# Side-chain changes in a minibinder against PmrI

How can a small helical protein grip a surface where a few hydrocarbon side chains lie scattered among charged and polar ones? Covering hydrocarbon is generally favorable, but stripping water from a charge has a cost that new interactions must repay. This is the problem posed by a site on the bacterial polymyxin resistance protein PmrI.

Target sequence: MLILGVNGFIGNHLTERLLRDDRYDIYGLDIGSDAISRFLDNPRFHFVEGDISIHSEWIEYHIKKCDVVLPLVAIATPIEYTRNPLRVFELDFEENLKIVRDCVKYNKRIIFPSTSEVYGMCDDKEFDEDHSRLIVGPINKQRWIYSVSKQLLDRVIWAYGAKEGLKFTLFRPFNWMGPRLDNLDAARIGSSRAITQLILNLVEGSPIKLMDGGAQKRCFTDINDGIEALFRIIENRDGLCDGQIVNIGNPTNEASIRELAEMLLESFNNHPLRDRFPPFAGFKDVESSSYYGKGYQDVEHRTPSIKNAHRLLGWQPTIEMKQTVADTLDYFLRTTVQEGNGA

Starting binder, 91 residues: MTVEEVEAAMRALYQEMQPKSETVLALRKKQAAGIPLTPEEAELLRSNEARLAVLRARLRQSREIREAQFYGEEPDLDQYPHFKAWLEANR

This is the structural model for those sequences.
């Protein structure tokens, strides 16, 4: 199996899950190795430190060698959509299109990370993979370049399936959370997911910044639930996942960003390491345009239908949000203490 | 400096990294198996790890320079001391 972006959040957790089974050989490429370094001595894990724009020959060779390709390399942090829109297009669309075309050329199965963001401004109560409209915002809201880039790849992959016989599955993560989601250094420069940014505020004793009061609602998914669904997509029992689009989310774990911050604070106040960190510094409301830039446009809700995941995989989420929040916080608090003690 | 020149620098840096990364991995596998390193092997591990750290710093700055070039900016090489050091060594 070929995993590009193997050191990322999905990549390292999936690698751990796959290596429990001796049926899998994994070839991985990433610019970093911190999260997968614990697997480097496993004879079924083959890692190269590299860049997808530089290592095109290595990637093409391993697409030809492997049975399944999972290209996880993307810019997927909201601040970057307005900060670096052309880089988002080049990486998330152009570089990934080369990988898709190699999968067509060598007749290899691709499992492509789509995104819940392709639903965009859709107002359906639940987002359905097969029937919900994909509604993007205006051109002058640059945040939409990520959603459009992913949607266009989804449509190109679908067309290759129909016209060239490409075997594919598209999966759409709905706010996956857990240990090793980003890192605190990325959070310090604003290049992290919301939960990791909130954890940084607790660790440093700075105010928790809530975008527009933190009223935006999302459905959050534990990484272990997400990886189980993705593992079942990889197994592809009876070929049921061929040509399918699968939402992977937890519609029962709906919370506002404010509610997420409150759950984090509760877990923090009860944590065994609480006294190693500063007092809570309070909440601070900020405008989304001042945090993400003037090209940003927010989306009110994202609730998945999981009917395809249930039907195709026999899968449902099992882990409640409070547990996911606690596990994610525990990881970062313990890692922060260990780094301070490792001097 | 052009995007093509920065990418050529990145290819050269990755080409130097690859054999050193393989050496480090082989020696760390030996340690994980409980086999003591010889003094020569321990020095090789230390020197290759030190060199890899330098190469990674150069690569990180190369990516930053390439990103600035995508936005039509002229990079000030004094802000990229690790990449500047590589350029001076490879004249």
């Amino acid at each position: 199996m070929l995993i590009l972006g193997v050191n990322g959040f999905i990549g390292n957790h999936l690698t751990e899950r796959l290596l429990r089974d001796d049926r899998y050989d994994i070839y991985g490429l990433d610019i970093g190795s911190d999260a997968i370094s614990r697997f480097l001595d496993n004879p079924r894990f083959h890692f190269v430190e590299g860049d997808i724009s530089i290592h095109s020959e290595w990637i093409e060779y391993h697409i030809k060698k492997c049975d399944v390709v999972l290209p996880l390399v993307a810019i997927a942090t909201p601040i970057e959509y307005t900060r670096n829109p052309l880089r988002v297009f080049e990486l998330d669309f152009e570089e990934n299109l080369k990988i898709v075309r190699d999968c067509v050329k060598y007749n290899k199965r691709i499992i492509f990370p789509s995104t819940s963001e392709v639903y965009g401004m859709c107002d359906d109560k639940e987002f359905d993979e097969d029937h919900s409209r994909l509604i993007v915002g205006p051109i002058n809201k640059q945040r939409w370049i990520y959603s459009v880039s992913k949607q266009l790849l989804d449509r190109v992959i679908w067309a290759y399936g129909a016209k060239e016989g490409l075997k594919f599955t598209l999966f759409r993560p709905f706010n996956w959370m857990g240990p090793r989601l980003d890192n605190l250094d990325a959070a310090r420069i604003g290049s992290s997911r919301a939960i990791t940014q909130l954890i940084l505020n607790l660790v440093e004793g700075s105010p928790i910044k809530l975008m527009d009061g933190g009223a935006q609602k999302r459905c959050f998914t534990d990484i272990n639930d997400g990886i189980e669904a993705l593992f079942r997509i990889i197994e592809n029992r009876d070929g049921l996942c061929d040509g399918q689009i699968v939402n992977i989310g937890n519609p029962t774990n709906e919370a506002s960003i404010r509610e997420l911050a409150e759950m984090l604070l509760e877990s923090f106040n009860n944590h065994p390491l609480r006294d190693r960190f500063p007092p809570f510094a309070g909440f601070k409301d900020v405008e989304s345009s001042s945090y993400y830039g003037k090209g940003y446009q927010d989306v009110e809700h994202r609730t998945p239908s999981i009917k395809n995941a249930h039907r195709l995989l026999g899968w449902q989420p099992t882990i409640e949000m409070k547990q996911t929040v606690a596990d994610t916080l525990d990881y970062f608090l313990r890692t922060t203490v260990q780094e301070g003690n490792g001097a | 400096m052009t995007v093509e020149e920065v990418e050529a620098a990145m290819r050269a840096l990755y080409q130097e990294m690859q054999p050193k990364s393989e050496t480090v991995l082989a020696l760390r596998k030996k340690q994980a198996a409980g086999i003591p390193l010889t003094p020569e092997e321990a020095e090789l591990l230390r020197s290759n790890e030190a060199r890899l750290a330098v190469l990674r710093a150069r690569l990180r700055q190369s990516r930053e320079i390439r990103e600035a070039q995508f936005y039509g900016e002229e990079p000030d090489l004094d802000q990229y001391p690790h990449f500047k050091a590589w350029l001076e060594a490879n004249r």

All structures and outcomes here are computed, and none is measured. Each step makes one change to the current lead, the best design so far, and is compared with it.

## Step 1: M17F

Does M17F weaken or strengthen the binder's association with the target?

Prediction: It strengthens it, and the variant becomes the current lead. Met17, in the binder's first helix, rests against Glu49 on a target strand, and Phe17 does the same. The broader, stiffer ring may fit that surface better. Elsewhere, binder Ala32 gains contact with target Asp41, while binder Tyr14 leaves Glu49 and binder Arg66 loses its hydrogen bond to target Ser53.

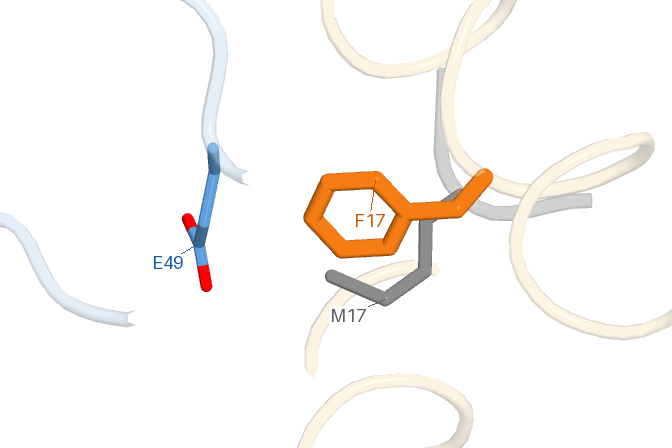
M17F, with the old side chain in gray, the new one in orange and target Glu49 in blue. Only one of the repeated predictions is pictured each time, with dashes for its possible hydrogen bonds; the text follows the consensus of the predictions, so the two can differ.

## Step 2: E7K

Should we expect E7K to leave binding intact, or alter it?

Prediction: Alter it, much for the worse. Glu7, in the binder's first helix, lies against Ile54 in a target loop. With lysine, the binder cannot be placed reliably. Charge reversal may contribute, but there are no trustworthy new contacts to confirm it.

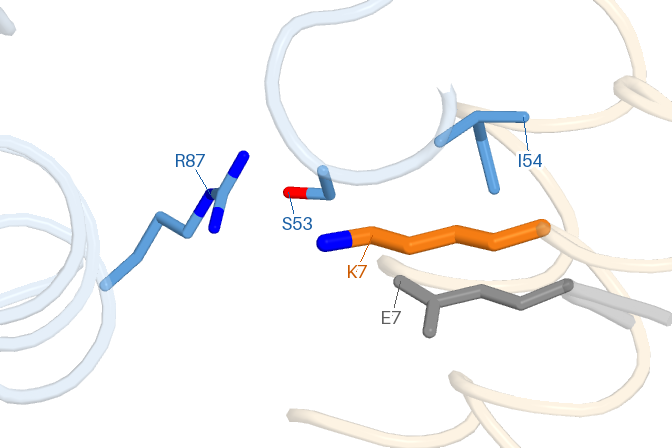
E7K laid onto the current lead's pose, with target Ser53, Ile54 and Arg87.

## Step 3: E7D

Does E7D compromise binding relative to the current lead?

Prediction: Yes, severely. Aspartate keeps the charge but is one methylene shorter, and it loses target Ile54 without finding another lasting partner. Negative charge alone is apparently insufficient. Taken with the lysine result, this suggests that both reach and charge matter, and the binder keeps Glu7.

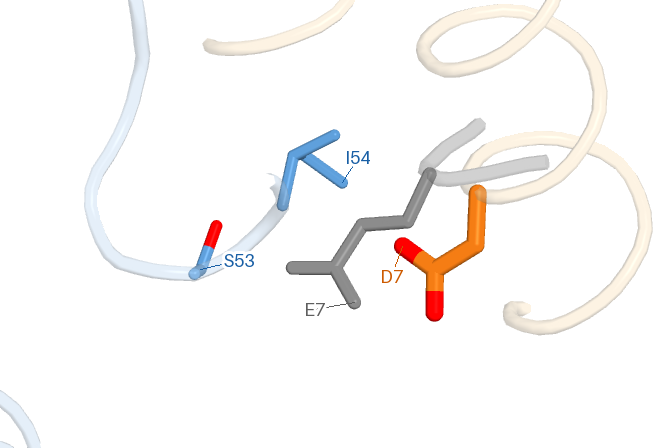
E7D, with target Ser53 and Ile54.

## Step 4: Y71L

Is Y71L expected to increase affinity for the target?

Prediction: No; little difference is expected, so the current lead stands. Tyr71, in the binder's second helix, touches and hydrogen-bonds to Asn84 in a target loop. Leucine keeps the contact without the bond, which suggests that the bond adds little.

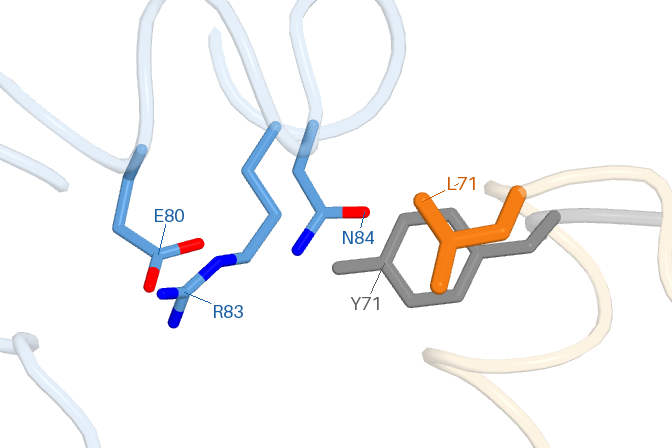
Y71L, with target Glu80, Arg83 and Asn84.

## Step 5: K29R

Does K29R weaken or strengthen the association?

Prediction: It does neither, and is not kept. Lys29, in the binder's first helix, leans on Asp41 in a target loop. Arginine instead hydrogen-bonds to the backbone of target Leu40 and Phe45, plausibly an even trade.

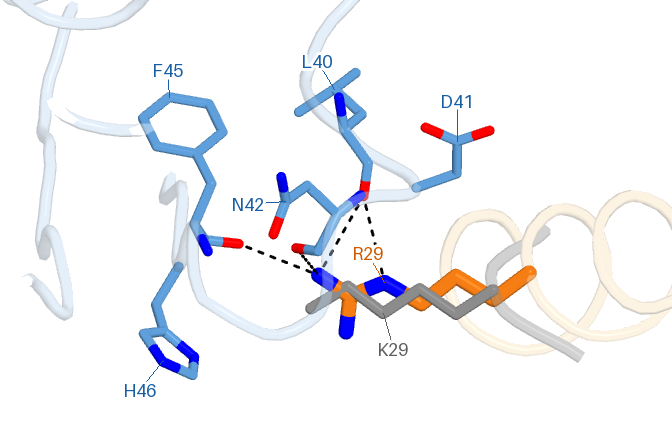
K29R, with target Leu40, Asp41, Asn42, Phe45 and His46.

## Step 6: F17S

Should binding stay intact with F17S, or shift?

Prediction: It shifts sharply for the worse, so the binder keeps Phe17. The ring covers part of target Glu49, whereas the serine variant has no dependable placement. A small polar group probably cannot supply the packing that methionine offers and phenylalanine seems to improve.

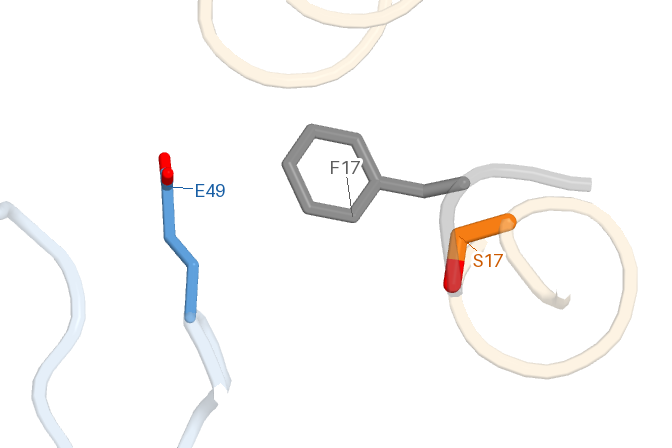
F17S laid onto the current lead's pose, with target Glu49.

## Step 7: R56K

Does R56K compromise binding compared with the current lead?

Prediction: Yes, greatly. Arg56, in the binder's second helix, lies along target Glu49 and forms a salt bridge with it. Lysine preserves the charge, yet leaves the binder's position uncertain. Arginine's longer reach and flat guanidinium group, which can engage both carboxylate oxygens, may be the difference.

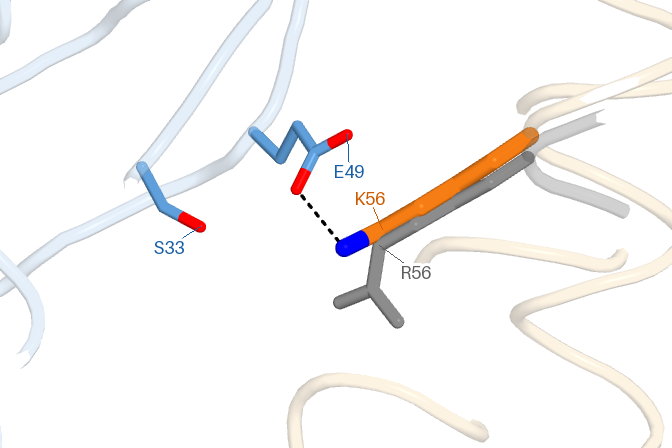
R56K, with target Ser33 and Glu49.

## Step 8: R11Y

Is R11Y expected to raise affinity?

Prediction: No; a large decrease is expected. Arg11, in the binder's first helix, sits against target Ile54, and tyrosine yields no reliable arrangement of the complex. A rigid ring may not fit where a flexible chain does, or the lost charge may matter. The binder retains Arg11.

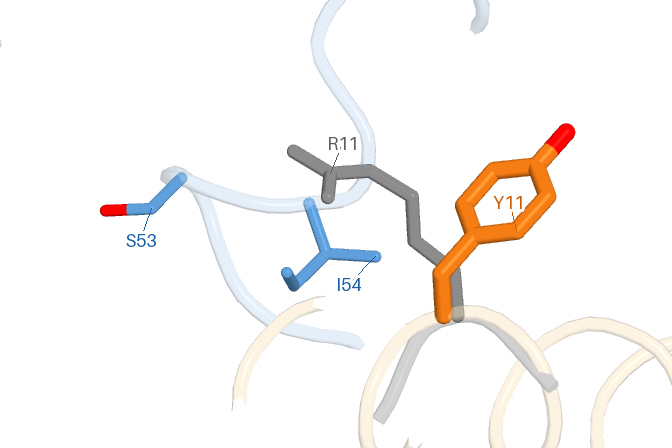
R11Y laid onto the current lead's pose, with target Ser53 and Ile54.

## Step 9: R56V

Does R56V loosen or tighten the binder's hold on the target?

Prediction: It loosens it drastically. Binder Arg56 offers target Glu49 both packing and an opposite charge, and with valine no clear binding geometry emerges. Valine is short, neutral and poorly suited to helices because of its β-branching; any of these could contribute.

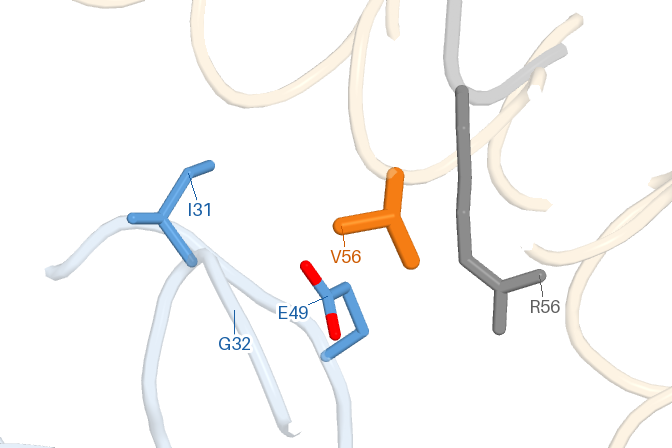
R56V, with target Ile31, Gly32 and Glu49.

## Step 10: Y71R

Should we expect Y71R to leave binding as it is, or alter it?

Prediction: Alter it for the better, and the change is carried forward. Binder Arg71 lacks tyrosine's hydrogen bond to target Asn84, but still touches that residue and also reaches target Arg83. Since leucine contacts only Asn84 and gains nothing, the extra reach may be what helps, even beside another arginine.

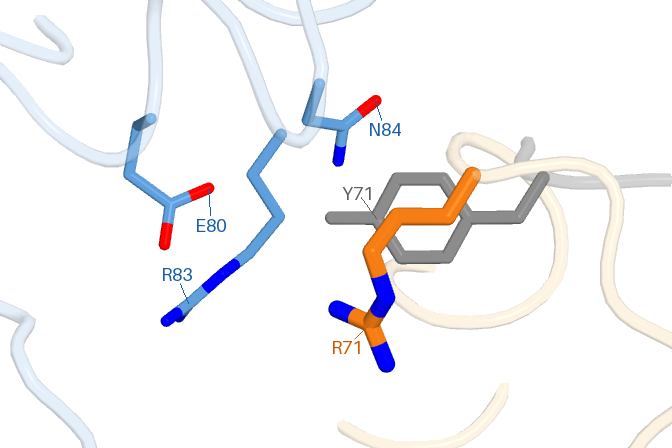
Y71R, with target Glu80, Arg83 and Asn84.

## Step 11: Q69V

Does Q69V compromise binding relative to the current lead?

Prediction: No, it improves it, and the variant takes the lead. Neither glutamine nor valine at this position in the binder's second helix makes lasting contact with the target. Nearby, binder Glu67 gains a backbone hydrogen bond to target Asn84 and contact with target Arg87, while binder Phe70 reaches target Leu86. The benefit therefore seems indirect, perhaps through how the helix settles.

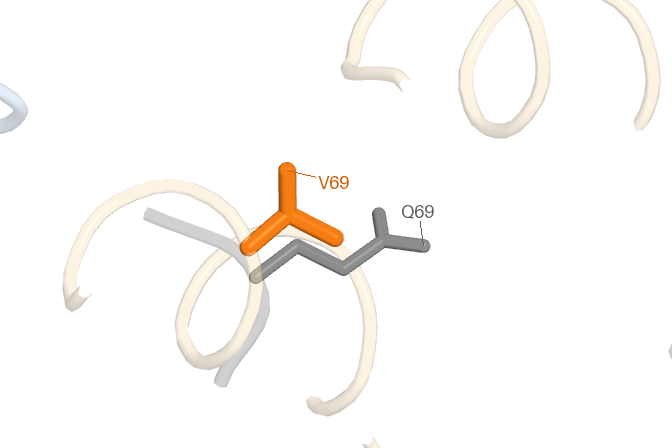
Q69V, with no target residue close enough to be drawn.

## Step 12: R56L

Is R56L expected to increase affinity?

Prediction: No; a decrease is expected, and the binder keeps Arg56. Leucine still touches target Glu49 but cannot form the salt bridge. Together with lysine and valine, this suggests that arginine's combination of shape and charge matters. Leucine's milder loss comes against a different lead, so the replacements cannot be compared directly.

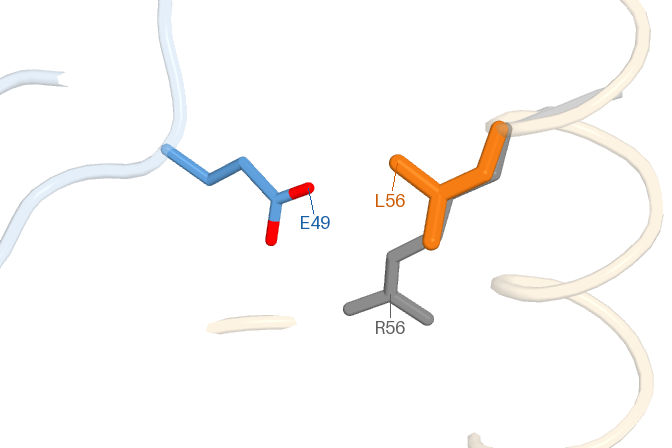
R56L, with target Glu49.

## Step 13: E67N

Does E67N weaken or strengthen the association?

Prediction: Neither, so the current lead stays. Glu67, in the binder's second helix, hydrogen-bonds to target Asn84 through both backbone and side chain, and rests against target Arg87 in a salt bridge. Asparagine keeps only the backbone bond. The contacts do not explain the tie, though exposed ion pairs often barely repay the cost of shedding water.

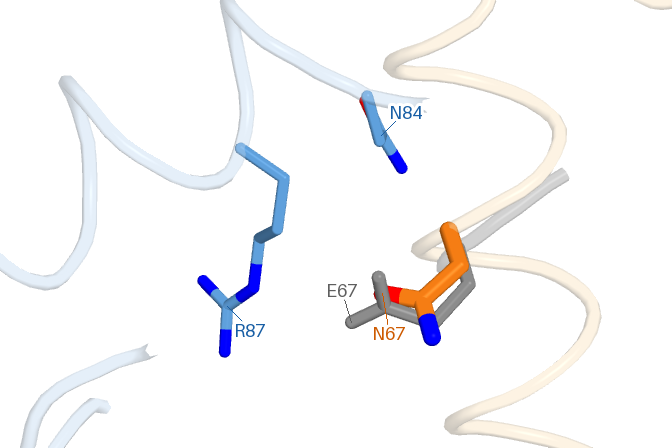
E67N, with target Asn84 and Arg87.

## Step 14: F70E

Should F70E leave binding intact, or shift it?

Prediction: Shift it, far for the worse; the binder keeps Phe70. This second-helix ring lies across Leu86, Arg87 and Glu90 on a target helix. Glutamate forms a salt bridge with Arg87, but gives up the packing and sits near the like charge of Glu90. Binder Glu67 also loses its hydrogen bonds to target Asn84 and its packing against target Arg87. The new ion pair apparently cannot cover these costs.

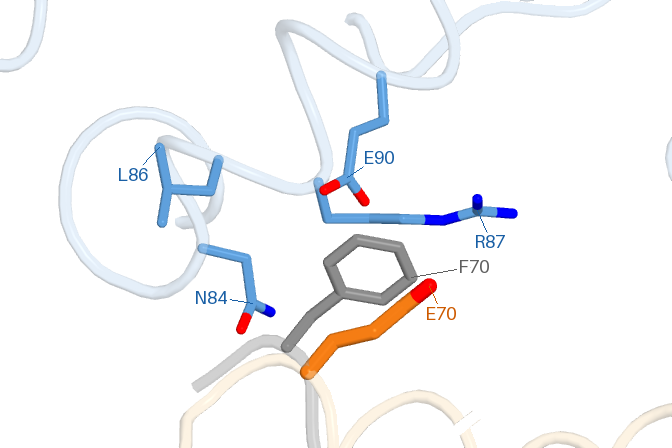
F70E, with target Asn84, Leu86, Arg87 and Glu90.

## Step 15: A32R

Does A32R compromise binding relative to the current lead?

Prediction: No, it roughly matches it, and is not adopted. Ala32, in the binder's first helix, touches target Asp41. Arginine keeps that contact and adds a salt bridge, whose benefit may be offset by desolvating and immobilizing a long side chain.

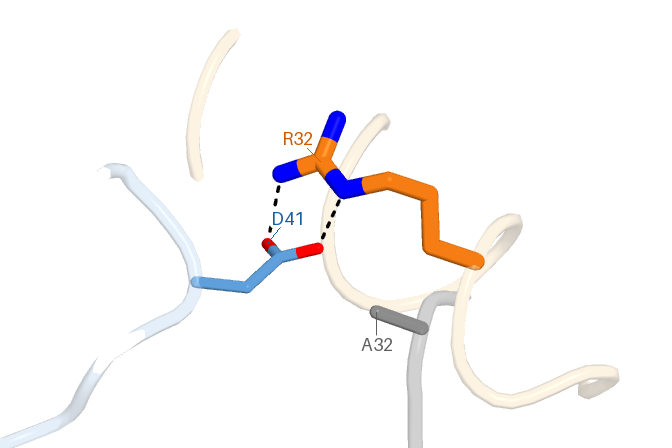
A32R, with target Asp41.

## M17F, Q69V and Y71R together

The best design overall carries these three changes and is predicted to bind far better than the start, with a confidently modelled interface.

Final sequence: MTVEEVEAAMRALYQEFQPKSETVLALRKKQAAGIPLTPEEAELLRSNEARLAVLRARLRQSREIREAVFRGEEPDLDQYPHFKAWLEANR

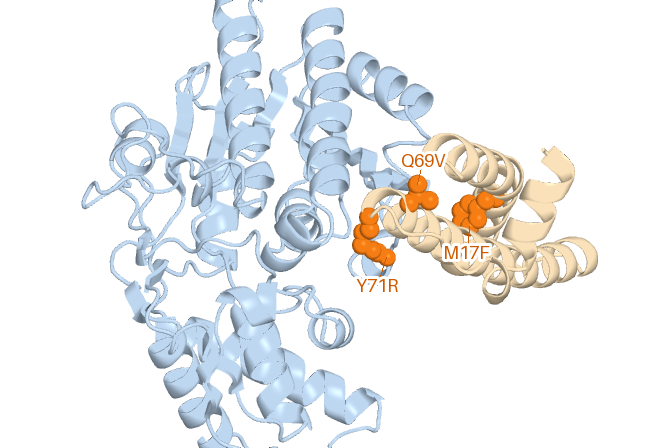
The final complex, with the target in pale blue, the binder in pale orange and the side chains from M17F, Q69V and Y71R as orange spheres.

## What this target wants from a binder

The predictions favor close packing in three areas. At target Glu49, they favor a large hydrophobic side chain at binder position 17, phenylalanine being the best tried, together with binder Arg56 for packing and a salt bridge. Around target Ile54, they favor keeping binder Glu7 and Arg11; binder Met10 and Tyr14 also sit there but are untested. Along target residues 83 to 90, they favor the ring of binder Phe70 and the long side chain of binder Arg71, with indirect help from binder Val69.

Binder positions 29, 32 and 67 tolerate the changes tried, and an added hydrogen bond or salt bridge is no guarantee of a predicted gain. The predictions argue against shortening binder Glu7 or reversing its charge, against tyrosine at 11, serine at 17 or glutamate at 70, and against replacing binder Arg56, even with lysine.